The surface this binder covers on its target, a bacterial DUF5655 domain-containing protein, is a patch of β-strands bordered by loops. Aromatic side chains, a methionine and an arginine project from the strands, while one loop offers serines and a lysine and another presents a proline.

Target sequence: MAVDPDHGVEEFFDGSTEGLALYNAVAEAIAGIGAASVRVSKSQIAFRRGRGFAYVWRPGRYVDSQVAAVLSFPLPRHVDSSRFKEVAHPAESVWMHHIELRDVADVDAEVRSWLTEAFNNAD

Starting minibinder, 69 residues: MKKLSKKEIKMRLDIGVDFIFDQFGYSDEELKEVLDENGNYSADKFLNFLKRKIGYRYENYFRKYIYGN

Co-folded model of the target and the binder:
């Protein structure tokens, strides 16, 4: 069940111009880090280097939420920052960090640094 | 023990399934093992899948995650 990545992304954000703009900011930041593929699933869009290292999803598809997009990424360490809405620990060496995106400017140098670390750990 | 809404449980289940399948590279055929008769992800089938494919540690974690424990 393969979906054309560009078409699937637009469908994923159907009805959310704001969400798509936030996704595009993340995609642009990742493109500046290195080559990654994109996979659209039921609940999220994965940026992949061998495996997923960054995910974008929409809480509003499930619950009443004003947050247009959430950026999630696994790191092998717990990063302490007030920017994270949540940091989950689903596996011994996997700490999933979640950032609510409200403006394209939220995809800044600090976020790009975390994405670079996640990208480097994926291979 | 926090009680989550049915909508939030569905959100966490969908996120959990998609995350695990992406991380471990499980196939579309394997994805069918975690679907109910309506094509929705089933928590019971997913938790059983985790136990069989990975182990009790992941099953226990995702049970707590999905239900908000």

Every structure and binding outcome here comes from computation rather than experiment.

In the starting model, the binder's helix 1 lies across this patch. Its I15 rests against target W57, and its F19 against target Y55 and M96. Binder D14 and D18 engage the target's S41–Q44 loop, while binder D22 and Q23 hydrogen bond to target G52 and Y55. Helix 4 meets the target loop around P90. Mutations always refer to the binder, and each mutant is built on and compared with the best design so far.

The predicted consequence of D18F for complex formation is a large loss. The aspartate hydrogen bonds to target S41 and S43 and to the backbone of K42 and S43. Phenylalanine reaches further, to target R39, A46 and Y55, but can make none of those bonds. Extra packing is apparently a poor trade for a carboxylate nested in a polar loop.

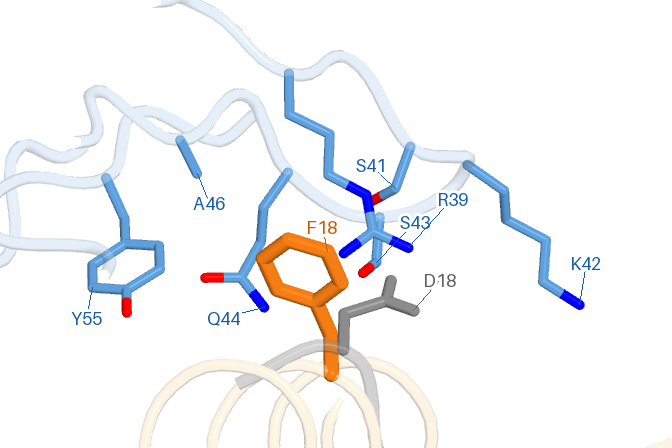
D18F, with the old side chain in gray, the new one in orange, and target residues including S41, K42, S43 and Y55 in blue. Here and below, any dashes link polar atoms that lie close in one sampled model; the text follows the consensus of the predictions, so the two can differ.

Mutant Q23T has far lower predicted affinity than the starting design. Threonine still hydrogen bonds to target Y55 but gives up glutamine's bond to the G52 backbone, probably for lack of reach. Further along the helix, binder K10 and D14 lose their hold on target Y62, so the cost may not be purely local.

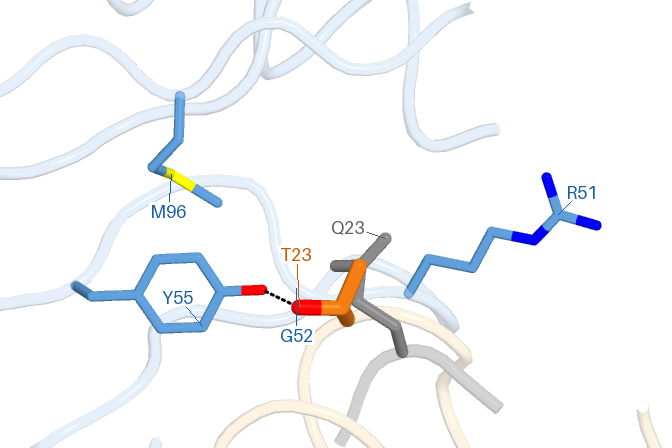
Q23T beside target R51, G52, Y55 and M96.

With K7Y/I15E/G39D, modelled binding is impaired. Binder positions 7 and 39 only graze the target before and after. The clearest change is at 15, where isoleucine fits against target S43, Q44 and W57 and glutamate hardly engages them. A charge in place of that nonpolar contact is the likeliest culprit, though the three mutations are not separated.

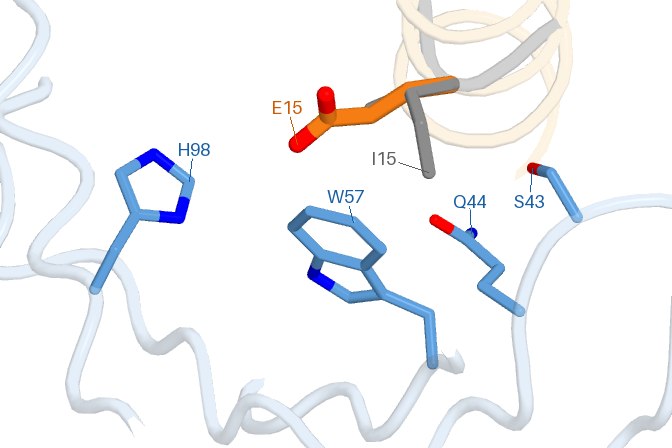
I15E among target S43, Q44, W57 and H98.

If you make M11V/I15N/D18Q, predicted binding falls sharply. The original residues contact target Y62, W57 and the S41–Q44 loop. The mutant cannot be placed reliably on the target, so I can only infer that altering three contact positions along one face of helix 1 removes too much support.

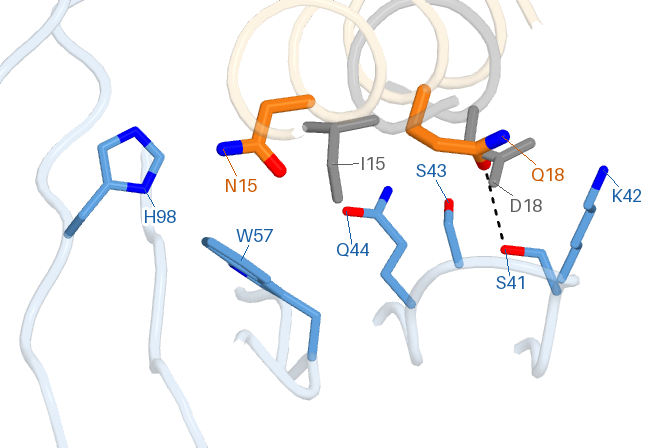
D18Q and I15N with target S41–Q44, W57 and H98.

For D22G, the computed effect on complex formation is a loss. The aspartate forms a salt bridge with target R48 and hydrogen bonds to Y55 and the G52 backbone. Glycine manages only a backbone bond to target G52, and binder Q23 loses its own bond there. Glycine may also loosen the helix.

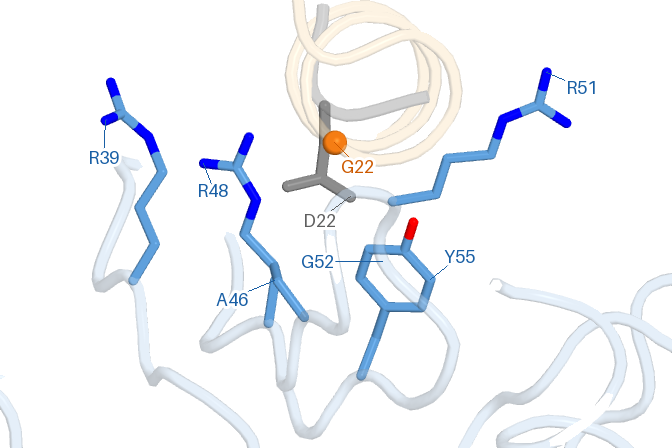
D22G near target R48, G52 and Y55.

The expected affinity of D22W is far below that of the starting design. No trustworthy bound arrangement emerges, leaving no new contacts to inspect. Both glycine and tryptophan remove the charge that pairs with target R48, so the heavier penalty here suggests that the bulky indole is also hard to accommodate.

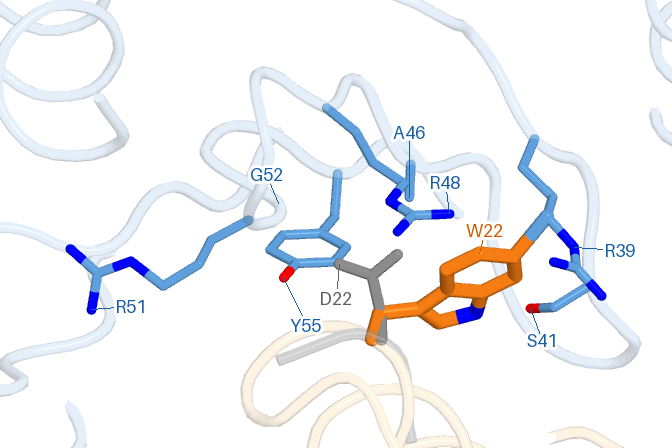
D22W with target R39, R48, G52 and Y55.

Under F62Q, predicted binding is improved. On helix 4, the phenylalanine simply leans on target P90, whereas glutamine hydrogen bonds to that residue's backbone. Binder Y61 also extends its contacts to target A91 and E92, and binder R12 gains a salt bridge with target E86. An amide that can satisfy a loop carbonyl plausibly seats the helix better. This mutant becomes the best design so far.

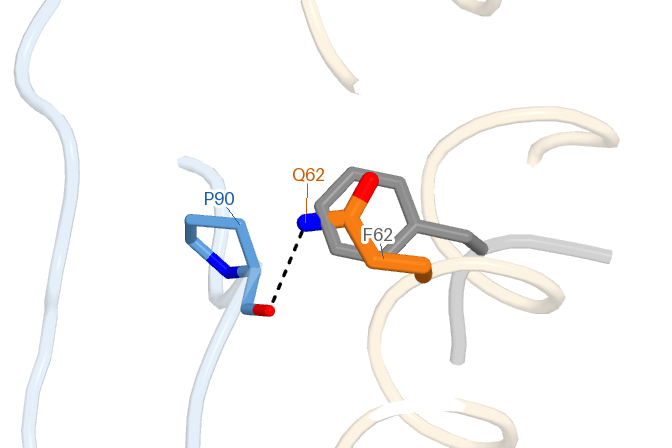
F62Q next to target P90.

Make K7E/D22E/Q62F in that design, and modelled binding goes down. Binder position 7 stays marginal. E22 pairs with both target R39 and R48 but lacks the aspartate's hydrogen bonds to G52 and Y55. The restored phenylalanine finds no stable contact, and binder R12 loses target E86. Undoing F62Q could account for the decline, so the glutamate at 22 cannot be judged alone.

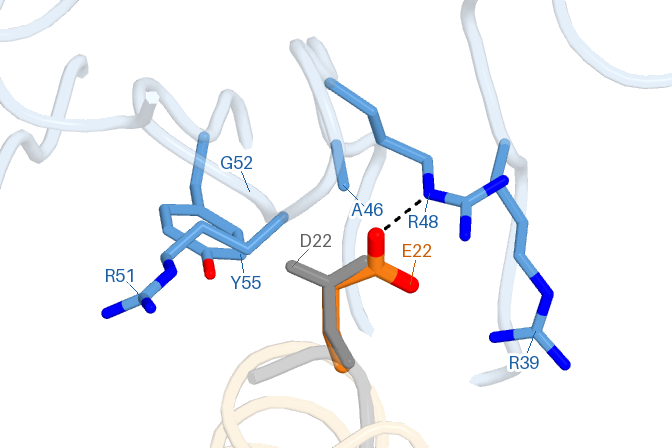
D22E among target R39, A46, R48 and Y55.

Y41M brings a large predicted loss in complex formation. This tyrosine sits in a binder loop and lies against target K42, which methionine scarcely reaches. An aromatic face is a good partner for a lysine, but that one contact does not fully explain so large an effect.

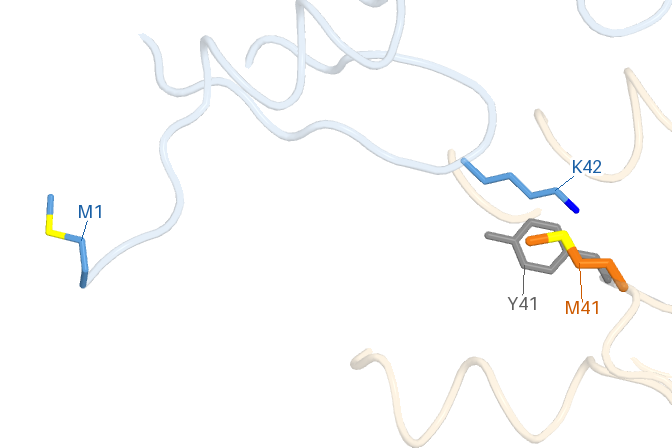
Y41M with target M1 and K42.

Mutant D14L has much lower computed affinity than the best design so far. In that design, the aspartate forms a salt bridge with target K42 and hydrogen bonds to Y62 and, through its backbone, S43. Leucine keeps only packing against target Y62, and binder K10 loses contact with the same ring. The site appears to need charge and hydrogen bonding more than nonpolar surface.

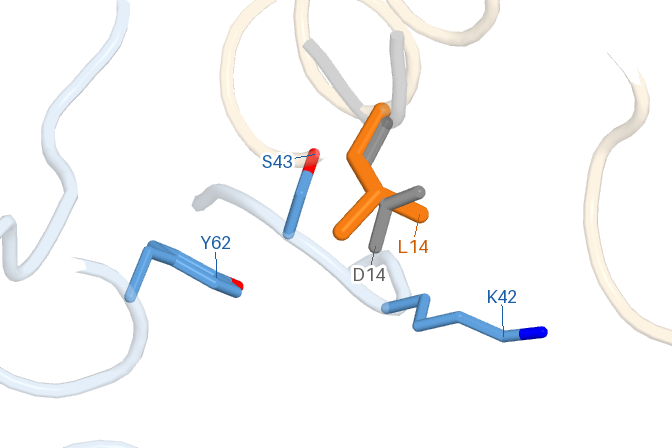
D14L beside target K42, S43 and Y62.

Binding with F19Y/E30D/I54R is predicted to improve. Tyrosine at 19 covers the same target residues as phenylalanine, namely Y55, P90 and M96. Binder positions 30 and 54, on helices 2 and 3, have no persistent target contact in either form. The contacts neither explain the gain nor single out a mutation, and all three are carried forward alongside F62Q.

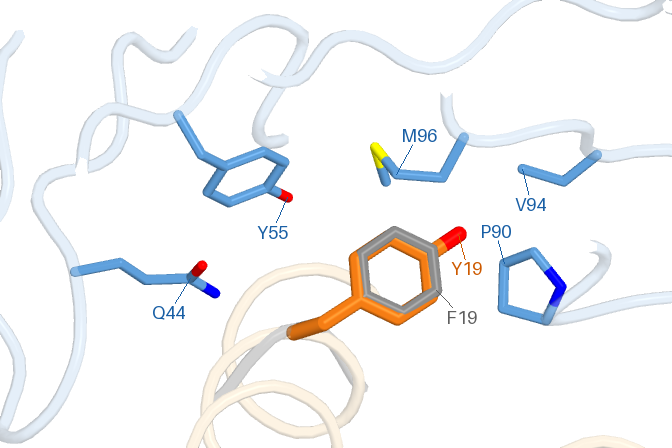
F19Y against target Y55, P90 and M96.

If you make K7R, expected binding stays about where it is. The lysine on helix 1 only brushes target Y62 and V63, while arginine lies against both and hydrogen bonds to the Y62 backbone. Ordering a long side chain at the rim may cost about what those contacts return. The lysine is kept.

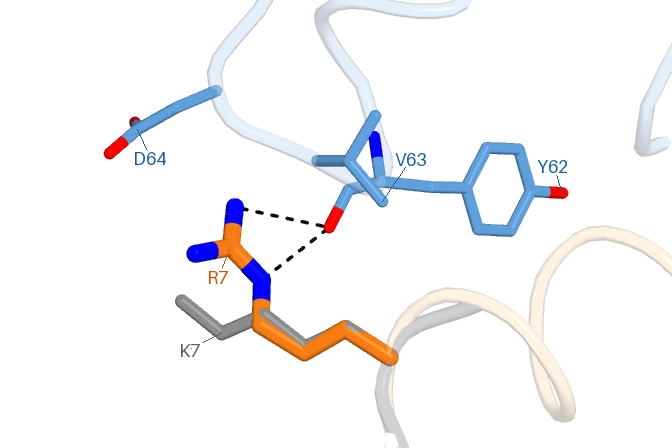
K7R near target Y62, V63 and D64.

The modelled result of I15F/G25E/Y61N is a loss in complex formation. F15 keeps isoleucine's contacts with target Q44 and W57 and adds Y55, S72 and H98, and E25 gains a salt bridge with target R48. On helix 4, however, N61 touches only target P90 where tyrosine spans H89 to E92, and binder Q62 loses its hydrogen bond. This mutant alone cannot tell us which mutation is responsible.

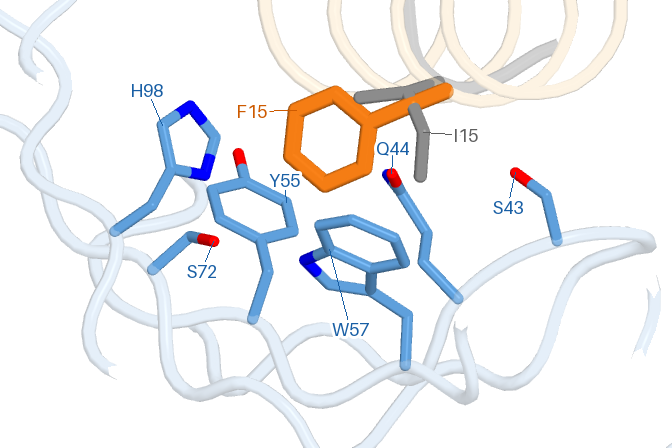
I15F among target Q44, Y55, W57, S72 and H98.

Y61N by itself has a predicted affinity similar to that of the best design so far. Asparagine exchanges the tyrosine's broad packing for a hydrogen bond to the backbone of target H89. Elsewhere, binder M11, I20 and Q23 gain contacts, while D14 and D18 lose interactions with target K42. These shifts seem to cancel, making Y61N an unlikely sole cause of the preceding loss. It is not carried forward.

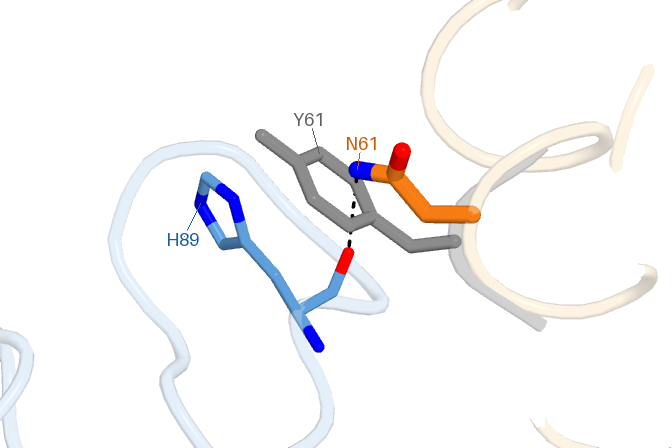
Y61N beside target H89, with the old binder laid onto the new pose.

Under Y19F/Q62F/Y65G, computed binding is severely impaired. Position 19 keeps its partners, but F62 replaces the hydrogen bond to target P90 with packing, and G65 gives up the tyrosine's contact with target A88. Binder Y61 also loses target A91 and E92, and binder R12 loses target E86. I suspect a less well seated helix 4, perhaps destabilized by glycine, though the blame cannot be apportioned.

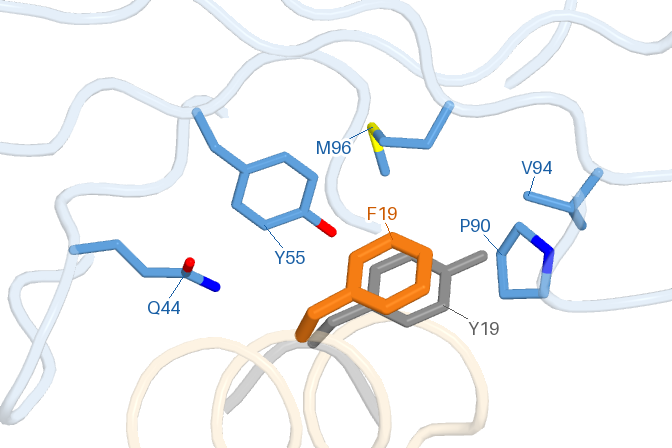
Y19F with target Y55, P90, V94 and M96.

Introduce G25E alone, and predicted binding stays put. The glycine, in a binder loop, has no lasting contact with the target, whereas glutamate forms a salt bridge with target R48. That arginine already has binder D22 as a partner, which may be why a second acid adds little. The glycine stays. With G25E and Y61N each roughly neutral, I15F becomes the main suspect in their triple mutant, although a combined effect remains possible.

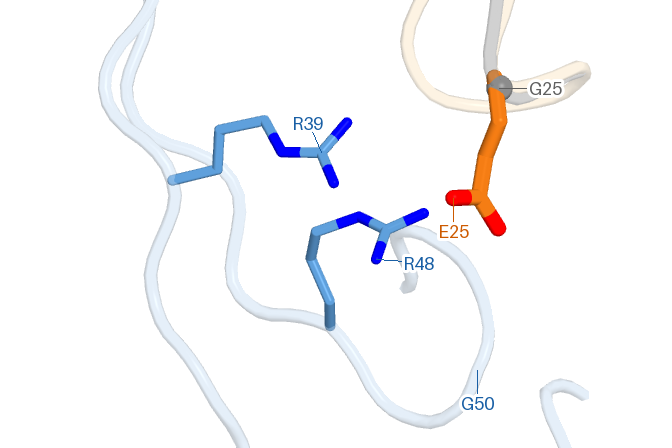
G25E near target R39, R48 and G50.

For I15N/Y19W/Y41G, the expected consequence is a large loss in complex formation. N15 still touches target W57 and hydrogen bonds to S43, but no longer sits against Q44. W19 adds target V94 to the tyrosine's partners, while G41 all but abandons target K42. Removing binder Y41 is a plausible cause given Y41M, but the other two mutations may contribute.

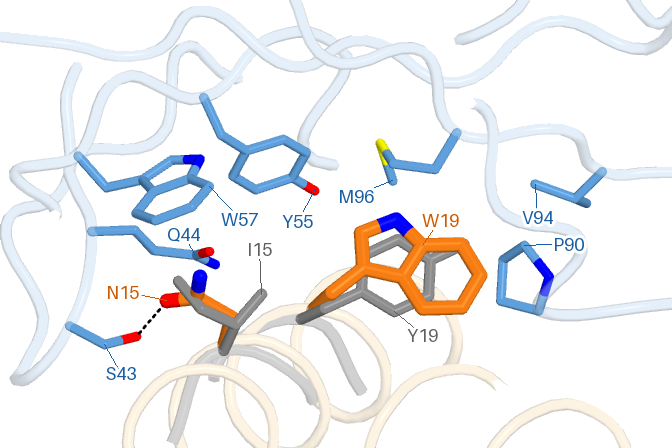
Y19W and I15N with target S43, Y55, W57, P90, V94 and M96.

Mutant D14A/D22T/Y61M has far lower modelled affinity than the best design so far. A14 loses the salt bridge to target K42 and the hydrogen bond to Y62. T22 still bonds to the backbone of target G52 but has no charge to offer R48. M61 covers the same target residues as tyrosine. The whole binder shifts on the surface, plausibly because two acidic anchors on helix 1 go at once.

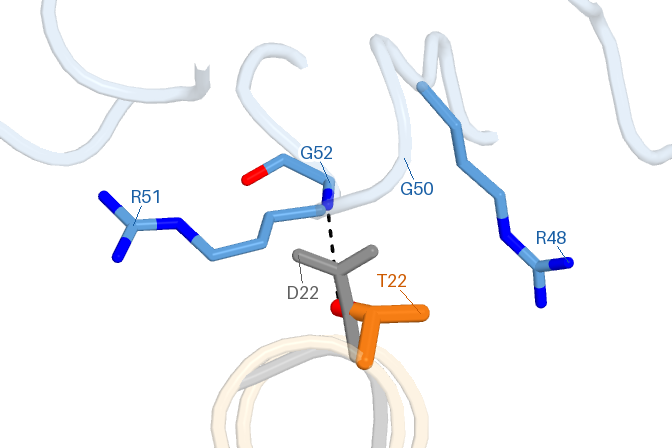
D22T near target R48, R51 and G52, with the old binder laid onto the new pose.

The best design overall is F19Y/E30D/I54R/F62Q. It is predicted to bind far better than the starting design, and its interface is modelled with confidence.

Final sequence: MKKLSKKEIKMRLDIGVDYIFDQFGYSDEDLKEVLDENGNYSADKFLNFLKRKRGYRYENYQRKYIYGN

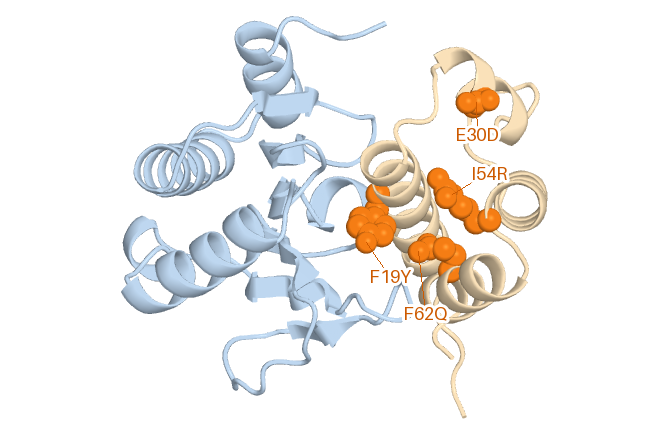
The whole final complex, with the target in pale blue, the binder in pale orange and the side chains that differ from the start as orange spheres.

What the predictions favor against this target is a helix presenting a row of short acidic side chains: binder D14 for target K42 and Y62, binder D18 for the target's S41–Q44 loop, and binder D22 for target R48, G52 and Y55. Binder Q23 extends that row with an amide long enough to reach the target backbone. Alongside it, the models favor a moderately sized nonpolar residue, isoleucine, at binder position 15 against target W57, and an aromatic ring at 19 over target Y55 and M96. Beyond helix 1, they favor tyrosine at binder position 41 against target K42, and glutamine at 62 to hydrogen bond to the backbone of target P90.

The predictions argue against swapping the three aspartates for hydrophobic or very small residues, shortening binder Q23, or removing the ring of binder Y41. Charged, polar and larger residues at binder position 15 also look unpromising, though they appear only in combinations. Extra contacts at the rim, as from binder R7 or E25, bring no clear predicted benefit, so the polar network along helix 1 deserves priority.